The binder covers a patch of ribonuclease VapC from Actinomycetes where helices, short strands and loops meet. This surface mixes exposed arginines and glutamates with hydrophobic side chains. The binder is a helical miniprotein of 73 residues.

Target sequence: MEHRADARGHARGPAVIYLDTSAAYKLLSREPEVSEVEALFAEGTELLSSRLLEVELQATVLRRGGALEDVAAILRRVELDAVDDEIIDHALSLQAGLRAMDALHLSTALLYGTDVSAIATYDRELALAAERHGLAIHR

Starting binder sequence: MSEEEREYARAMDELFDTYWRLKREARRRGDDELLSAINDAAEEYGLHQAPLEKPIPPEAARELKRRLEELER

Predicted starting complex, target first:
Amino acid sequence: MEHRADARGHARGPAVIYLDTSAAYKLLSREPEVSEVEALFAEGTELLSSRLLEVELQATVLRRGGALEDVAAILRRVELDAVDDEIIDHALSLQAGLRAMDALHLSTALLYGTDVSAIATYDRELALAAERHGLAIHR
Amino acid sequence: MSEEEREYARAMDELFDTYWRLKREARRRGDDELLSAINDAAEEYGLHQAPLEKPIPPEAARELKRRLEELER
Repeated sequence: MEHRADARGHARGPAVIYLDTSAAYKLLSREPEVSEVEALFAEGTELLSSRLLEVELQATVLRRGGALEDVAAILRRVELDAVDDEIIDHALSLQAGLRAMDALHLSTALLYGTDVSAIATYDRELALAAERHGLAIHR
Repeated sequence: MSEEEREYARAMDELFDTYWRLKREARRRGDDELLSAINDAAEEYGLHQAPLEKPIPPEAARELKRRLEELER
């Protein structure tokens, strides 16, 4: 099995931005930052995340209200990586001091190496950890 | 959920399932020409609009899906 960076296979494609749950949730909550997140979709940027995003968005909508179809609409537009042993083992090795879900997001983003150019997040602790590991924050 | 909303959701689900499956296959094979064709087709249909807007009608989604399937050949 090839490594994740090898599996995406080329530097010639569009920029790939990793999207965490805090950023994706702006689309549902309609907070002031929503226009920044919408611009990611409109610019032809390829968006990557983890299947954790499916779980987190659905749980939030079920708990706080909202339309599950809106969650589905968001998820369709994002490539979702599986949470497999490689992701889990990598997250454990990082020892980043993050909450479990954030550690798994960071692990996923970092395993793509330079194929992922930045992370889009509004979680301060995740952003700081990403910077410590050399992953730029999308502005 | 209305019948129209269910039809839209199904058309979009089928489109994006095909879209991601084909892009993953092209990446795995290193087929940059196929990747470029997929991206061009998606752009022609305006697929890059914000996700909570309806970027294309269901018939256009089905047409794009068929076009992507033709690229598989």

Nothing here is measured: all structures and outcomes are computed predictions. Each step makes one or more swaps in the working design, the best binder so far, and is compared with it.

## Step 1: Positions 49 and 50

What verdict would you give Gln49→Ser with Ala50→Leu? Favourable: predicted binding goes up, and both swaps enter the working design.

In this binder loop, the backbone hydrogen bond to the target's Arg77 passes from Gln49 to Leu50. Ala50's contact with target Glu38 goes, and the small Ser49 only grazes the surface. Binder Tyr19 and His48 gain hydrogen bonds to target Glu46 and Gly44 respectively, while binder Pro51 loses its packing. The loop seems to settle differently, though neither swap can be credited alone.

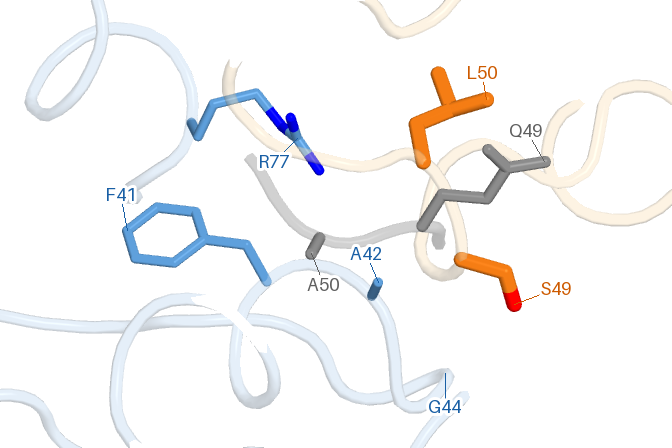
Gln49→Ser and Ala50→Leu beside target Phe41, Ala42, Gly44 and Arg77, with old side chains gray, new ones orange and target residues blue. Here and below, any dashes link polar atoms that lie close in one sampled model; a bond that most other predictions lack is treated as absent in the text.

## Step 2: Positions 16, 27, 47 and 48

Is the variant with Phe16→Asp, Arg27→Tyr, Leu47→His and His48→Ile a stronger binder? No, it is predicted to be far weaker and is set aside.

In the binder's first helix, Phe16 lies against target Arg76 and Arg77, and Arg27 forms salt bridges with target Glu46 and Glu79. The variant has no reliable modelled placement. Losing both the ring and the positive charge may be responsible, but the two loop swaps could contribute.

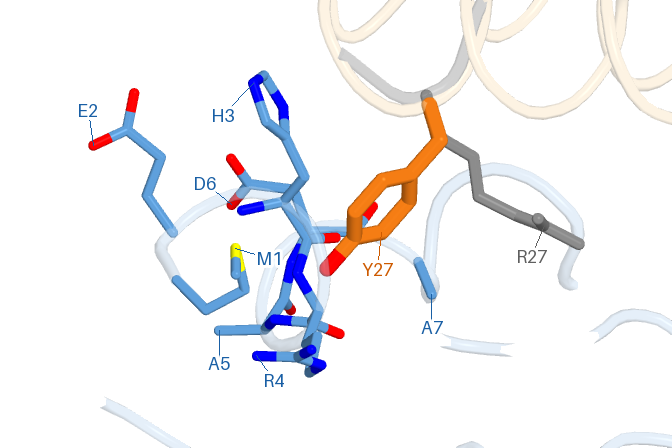
Arg27→Tyr with the target's Met1 through Ala7.

## Step 3: Positions 39, 48, 49 and 50

Is it true that Asn39→Glu, His48→Pro, Ser49→Pro and Leu50→Pro would leave binding unaffected? No, computed binding drops sharply, so the working design stands.

Binder His48 and Leu50 use their backbones to hydrogen-bond with target Gly44 and Arg77. Proline lacks an amide hydrogen and restricts the chain, so three in a row probably disrupt this arrangement. No dependable complex emerges to confirm that.

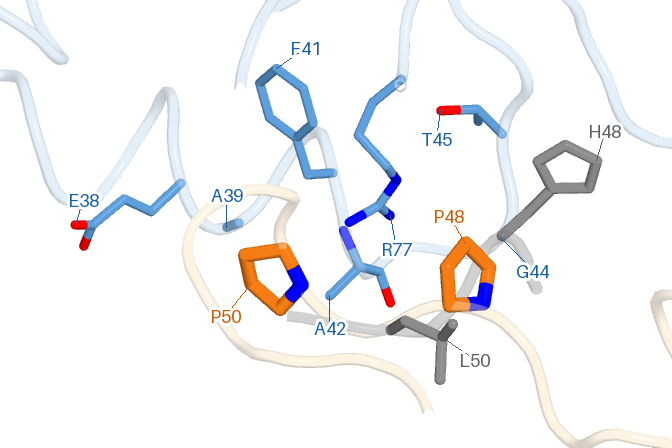
His48→Pro and Leu50→Pro near target Phe41, Gly44 and Arg77.

## Step 4: Positions 13, 27, 35 and 48

If we introduce Asp13→Leu, Arg27→Leu, Leu35→Gln and His48→Tyr, does binding go down? Yes, it falls steeply in the prediction, and none is kept.

The two leucines remove the charges that pair binder Asp13 with target Arg76, and binder Arg27 with target Glu46 and Glu79. That is a plausible cost on such a charged surface, although four swaps and an uncertain structure leave the cause open.

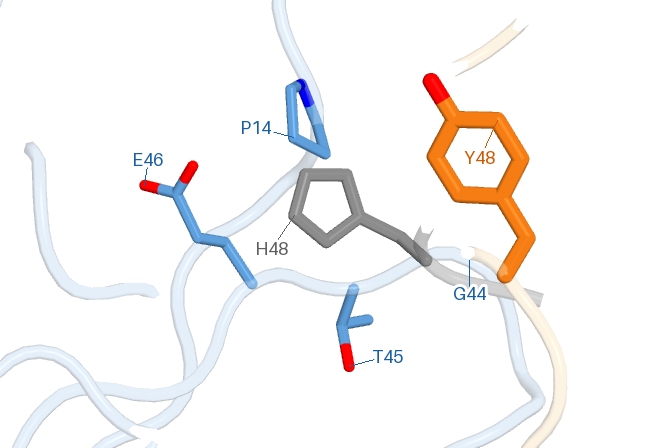
His48→Tyr beside target Pro14, Gly44, Thr45 and Glu46.

## Step 5: Positions 12 and 49

How would you judge Met12→His with Ser49→Phe? Very unfavourable: modelled binding goes far down, and the pair is discarded.

Binder Met12, on the first helix, rests against target Arg76, while Ser49 in the loop skims target Phe41, Ala42 and Gly44. Histidine may fit less well than flexible methionine, or phenylalanine may crowd the loop. The variant cannot be placed firmly enough to tell.

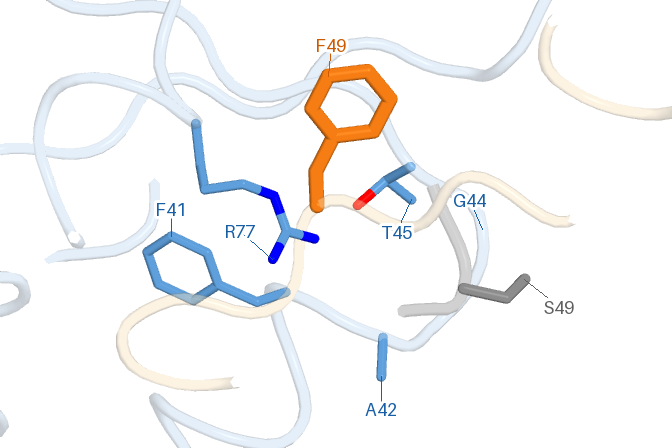
Ser49→Phe near target Phe41, Ala42, Gly44 and Arg77.

## Step 6: Position 16

Does Phe16→Leu alone make a stronger binder? No, it is expected to bind much more weakly, so Phe16 stays.

The binder's ring lies against target Arg76 and Arg77, and with leucine no convincing bound arrangement appears. Hydrophobicity alone seems insufficient. A flat aromatic face can interact with arginine's long chain and positive charge in ways a branched aliphatic group cannot.

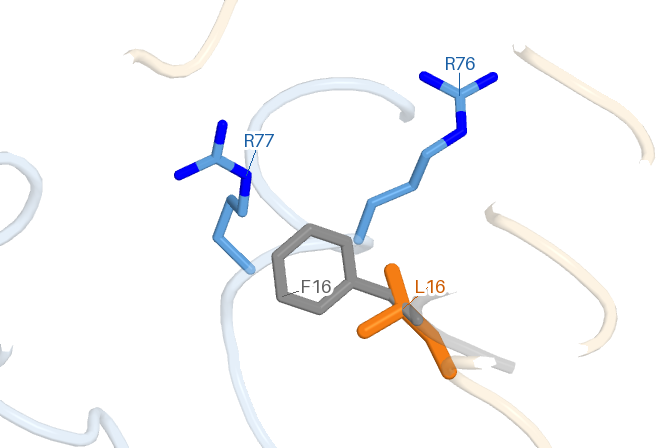
Phe16→Leu with target Arg76 and Arg77.

## Step 7: Position 20

Would Trp20→Arg leave binding unchanged? No, predicted binding drops heavily, and Trp20 remains.

This first-helix tryptophan spans target Glu46, Arg77, Val78 and Glu79 and hydrogen-bonds to the backbone of target Arg76. Arginine might seem suited to the glutamates, yet it yields no trustworthy complex. It probably sacrifices broad ring packing while bringing positive charge close to the target's arginines.

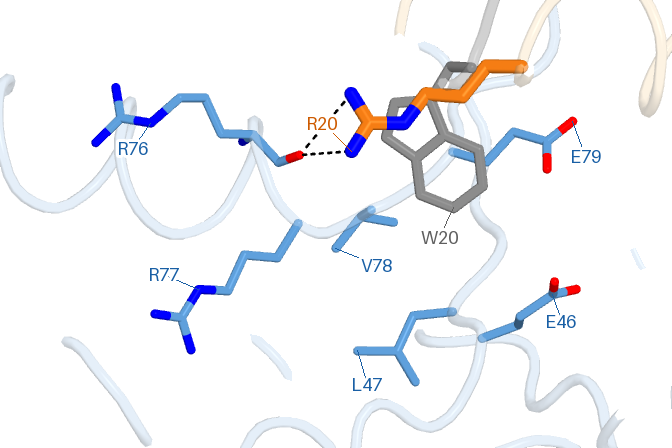
Trp20→Arg beside target Glu46 and Arg76 through Glu79.

## Step 8: Position 16

So if we introduce Phe16→Gln, does binding go down? Yes, by a wide computed margin, and the swap is dropped.

Glutamine could in principle hydrogen-bond with target Arg76 or Arg77, but the binder finds no well-defined position. A polar replacement fares as poorly as leucine, which supports the inference that these arginines favour a ring.

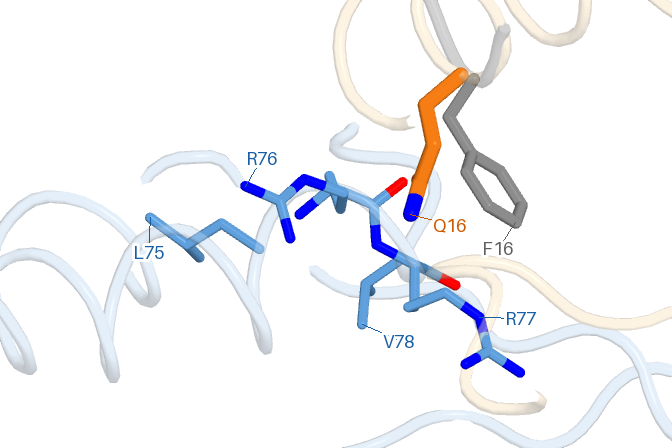
Phe16→Gln with the target's Leu75 through Val78.

## Step 9: Position 20

What is your verdict on Trp20→Phe? Neutral: predicted binding is about flat, and the working design keeps tryptophan.

Phenylalanine covers the same target residues, Glu46, Arg77, Val78 and Glu79, but cannot hydrogen-bond to the Arg76 backbone. Binder Arg27 also loses its salt bridge to target Glu46, while binder Asp13 gains packing against target Arg76. Set beside the arginine result, this suggests that aromatic packing matters more here than the hydrogen bond.

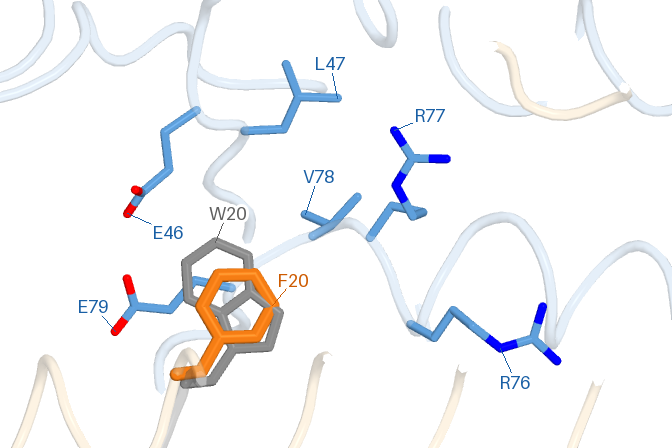
Trp20→Phe beside target Glu46 and Arg76 through Glu79.

## Step 10: Position 52

Is the Leu52→Gly variant a stronger binder? No, it is modelled as far weaker and is not adopted.

From the binder's loop, Leu52 reaches a hydrophobic patch formed by target Leu27, Phe41 and Ile74. Glycine merely brushes target Ala73, and the hydrogen bonds from binder Tyr19 and His48 disappear, although some contacts form elsewhere. The side chain appears to anchor the loop.

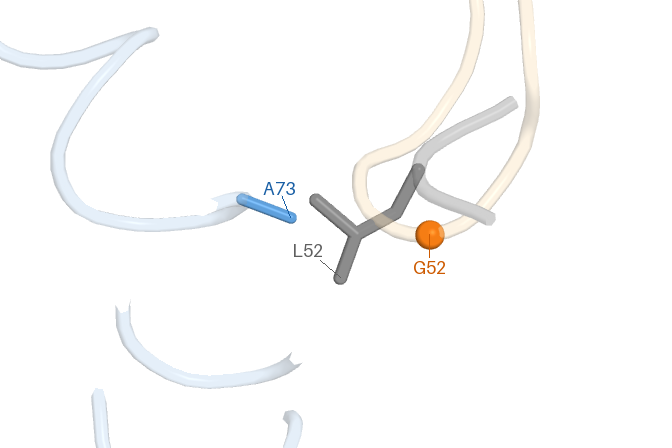
Leu52→Gly near target Ala73.

## Step 11: Position 48

Is it true that His48→Phe would leave binding unaffected? No, predicted binding rises, and Phe48 joins the working design.

Binder His48 sits against target Pro14, Gly44, Thr45 and Glu46. Phenylalanine instead lies against target Arg77, which now hydrogen-bonds to the binder's backbone at positions 48 and 49 in place of 50. Binder Tyr19 and Trp20 lose contact with target Glu46. The more hydrophobic ring may seat the loop better, but this exchange of contacts offers no single explanation.

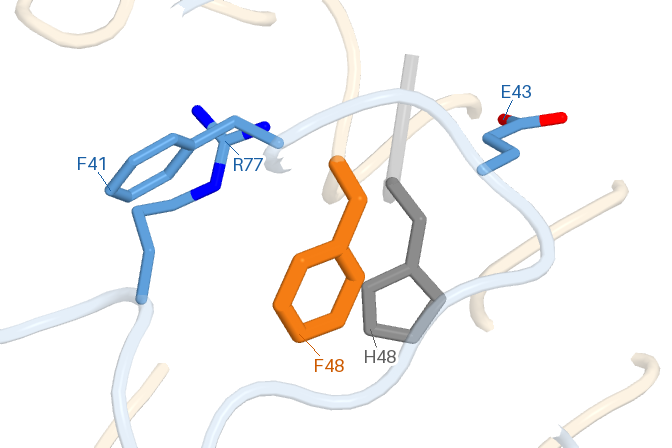
His48→Phe with target Phe41, Glu43 and Arg77.

## Step 12: Positions 16 and 19

Does binding go down with Phe16→Ile and Tyr19→Arg? Yes, the computed drop is large, and neither swap is retained.

Binder Tyr19 has no stable target contact at this stage, whereas Phe16 still meets target Arg76 and Arg77. The variant's placement is unresolved. Loss of the ring at 16 fits the earlier single swaps, though the added arginine may also hurt.

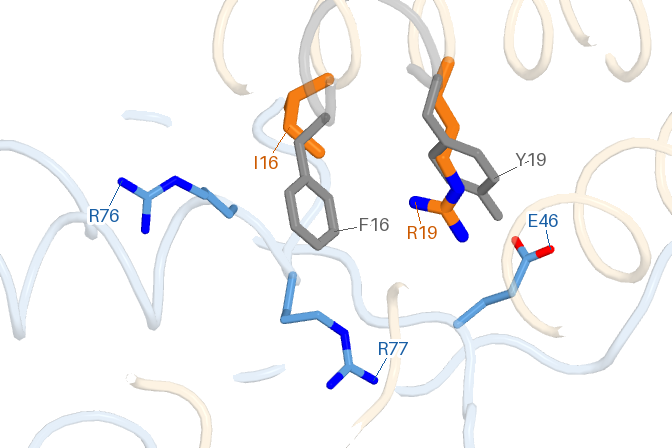
Phe16→Ile and Tyr19→Arg beside target Glu46, Arg76 and Arg77.

## Step 13: Positions 13 and 53

How would you rate Asp13→Glu with Glu53→Asp? Unfavourable: predicted binding goes down, and the working design is unchanged.

Both swaps preserve charge. Binder Glu13 keeps the salt bridge to target Arg76, and loop position 53 stays at the fringe of the interface. Binder Ala9 loses a backbone hydrogen bond to target Arg76, while binder Leu52 gains one to Arg77. These contacts do not clearly explain the decline.

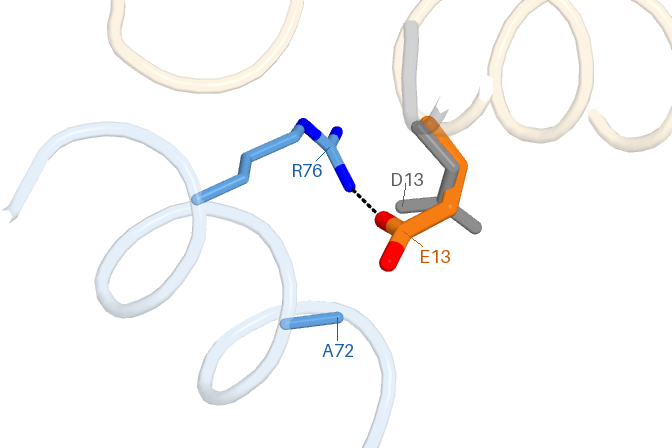
Asp13→Glu near target Ala72 and Arg76.

## Step 14: Position 52

Is the Leu52→Ile variant a stronger binder? Yes, it is predicted to be stronger and becomes the working design.

Isoleucine keeps the packing against target Leu27 and Phe41, adds Ala73, and trades packing against target Arg77 for a hydrogen bond from its backbone. Unlike glycine, it preserves the hydrophobic anchor, and its branching near the backbone may suit the loop's shape better than leucine does.

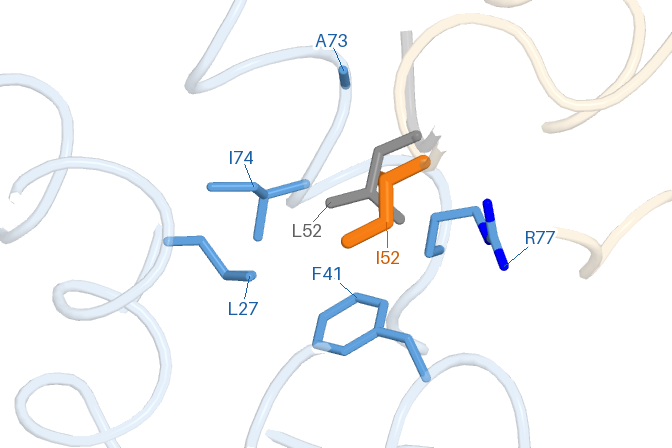
Leu52→Ile among target Leu27, Phe41, Ala73, Ile74 and Arg77.

## Step 15: Positions 16, 49, 55 and 72

Would Phe16→Tyr, Ser49→Thr, Pro55→Leu and Glu72→Met leave binding as it is? No, modelled binding rises, and all four are carried forward.

Binder Tyr16 keeps a ring against target Arg76 and Arg77. In the loop, Thr49 loses serine's backbone bond to target Arg77 and, like Leu55, makes only glancing contact. Met72, on the third helix, has no lasting contact. Target Glu46 regains binder Tyr19 and Trp20 as partners but loses binder Arg27. The gain belongs to the group, though it fits the aromatic preference at 16.

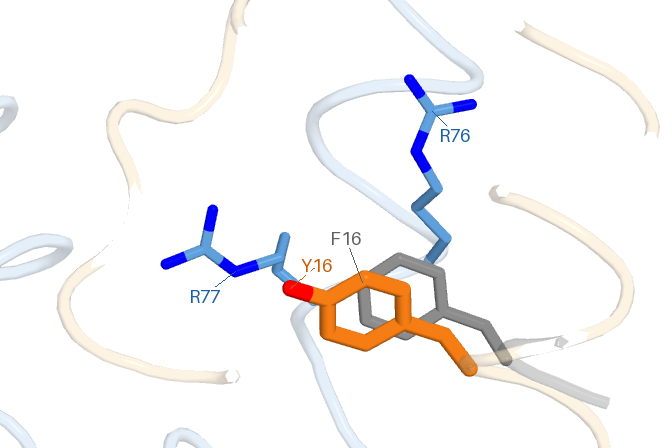
Phe16→Tyr with target Arg76 and Arg77.

## Step 16: Positions 13 and 23

If we introduce Asp13→Tyr and Lys23→Ser, does binding go down? Yes, it is expected to fall greatly, so both are rejected.

The binder's first helix pairs Asp13 with target Arg76 and Lys23 with target Glu46. Neutral replacements can form neither salt bridge, and no credible complex results. Charge pairing probably matters, but the two losses cannot be separated.

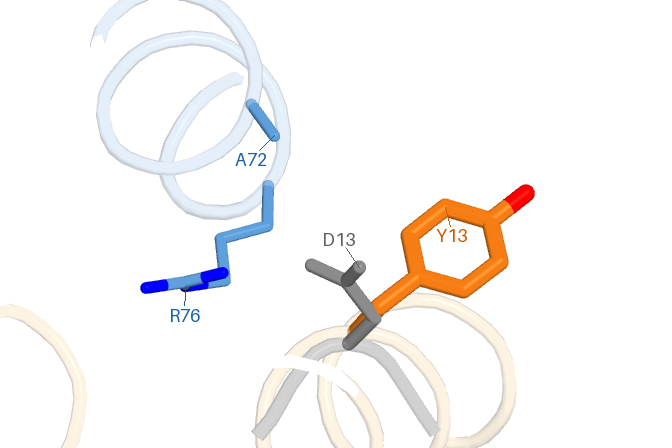
Asp13→Tyr near target Ala72 and Arg76.

## Step 17: Positions 39, 48, 49 and 50

What verdict would you give Asn39→Asp, Phe48→Leu, Thr49→Pro and Leu50→Phe? Strongly unfavourable: predicted binding goes far down, and the working design stands.

Before these swaps, Asn39 on the binder's second helix touches target Pro14. Binder Phe48 now lies against target Gly44 and Glu46, and the backbones of Phe48 and Leu50 bond to target Gly44 and Arg77. A proline between them could distort the loop, but the variant's structure is too uncertain to assign blame.

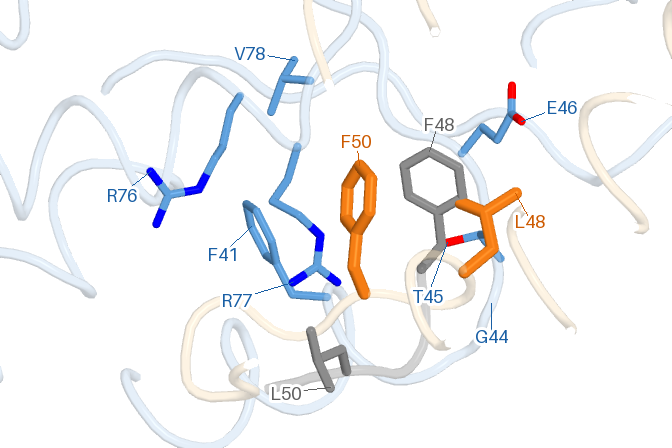
Phe48→Leu and Leu50→Phe near target Phe41, Gly44, Glu46 and Arg77.

## What this surface favours

The best design overall comes from step 15 and is predicted to bind far better than the start.

Final binder sequence: MSEEEREYARAMDELYDTYWRLKREARRRGDDELLSAINDAAEEYGLFTLPIEKLIPPEAARELKRRLEELMR

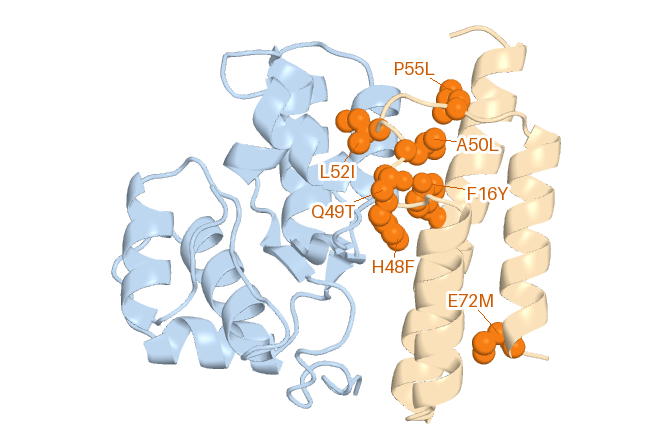
The final complex, with the target pale blue, the binder pale orange and side chains that differ from the start as orange spheres.

The predictions favour a binder helix that presents aromatic rings to the target's Arg76 through Glu79: tyrosine or phenylalanine at 16, and tryptophan or phenylalanine at 20. Complementary charges flank them, with binder Asp13 facing target Arg76, Lys23 facing Glu46, and Arg27 facing Glu79, although the evidence for these comes from combined swaps.

In the binder's loop, the predictions favour phenylalanine at 48, a backbone able to hydrogen-bond with target Gly44 and Arg77, and a hydrophobic anchor at 52 against target Leu27, Phe41 and Ile74, where isoleucine does best of those tried. They argue against non-aromatic residues at 16, arginine at 20 and glycine at 52 and, less directly, against prolines at 48 to 50 or removal of the helix's paired charges.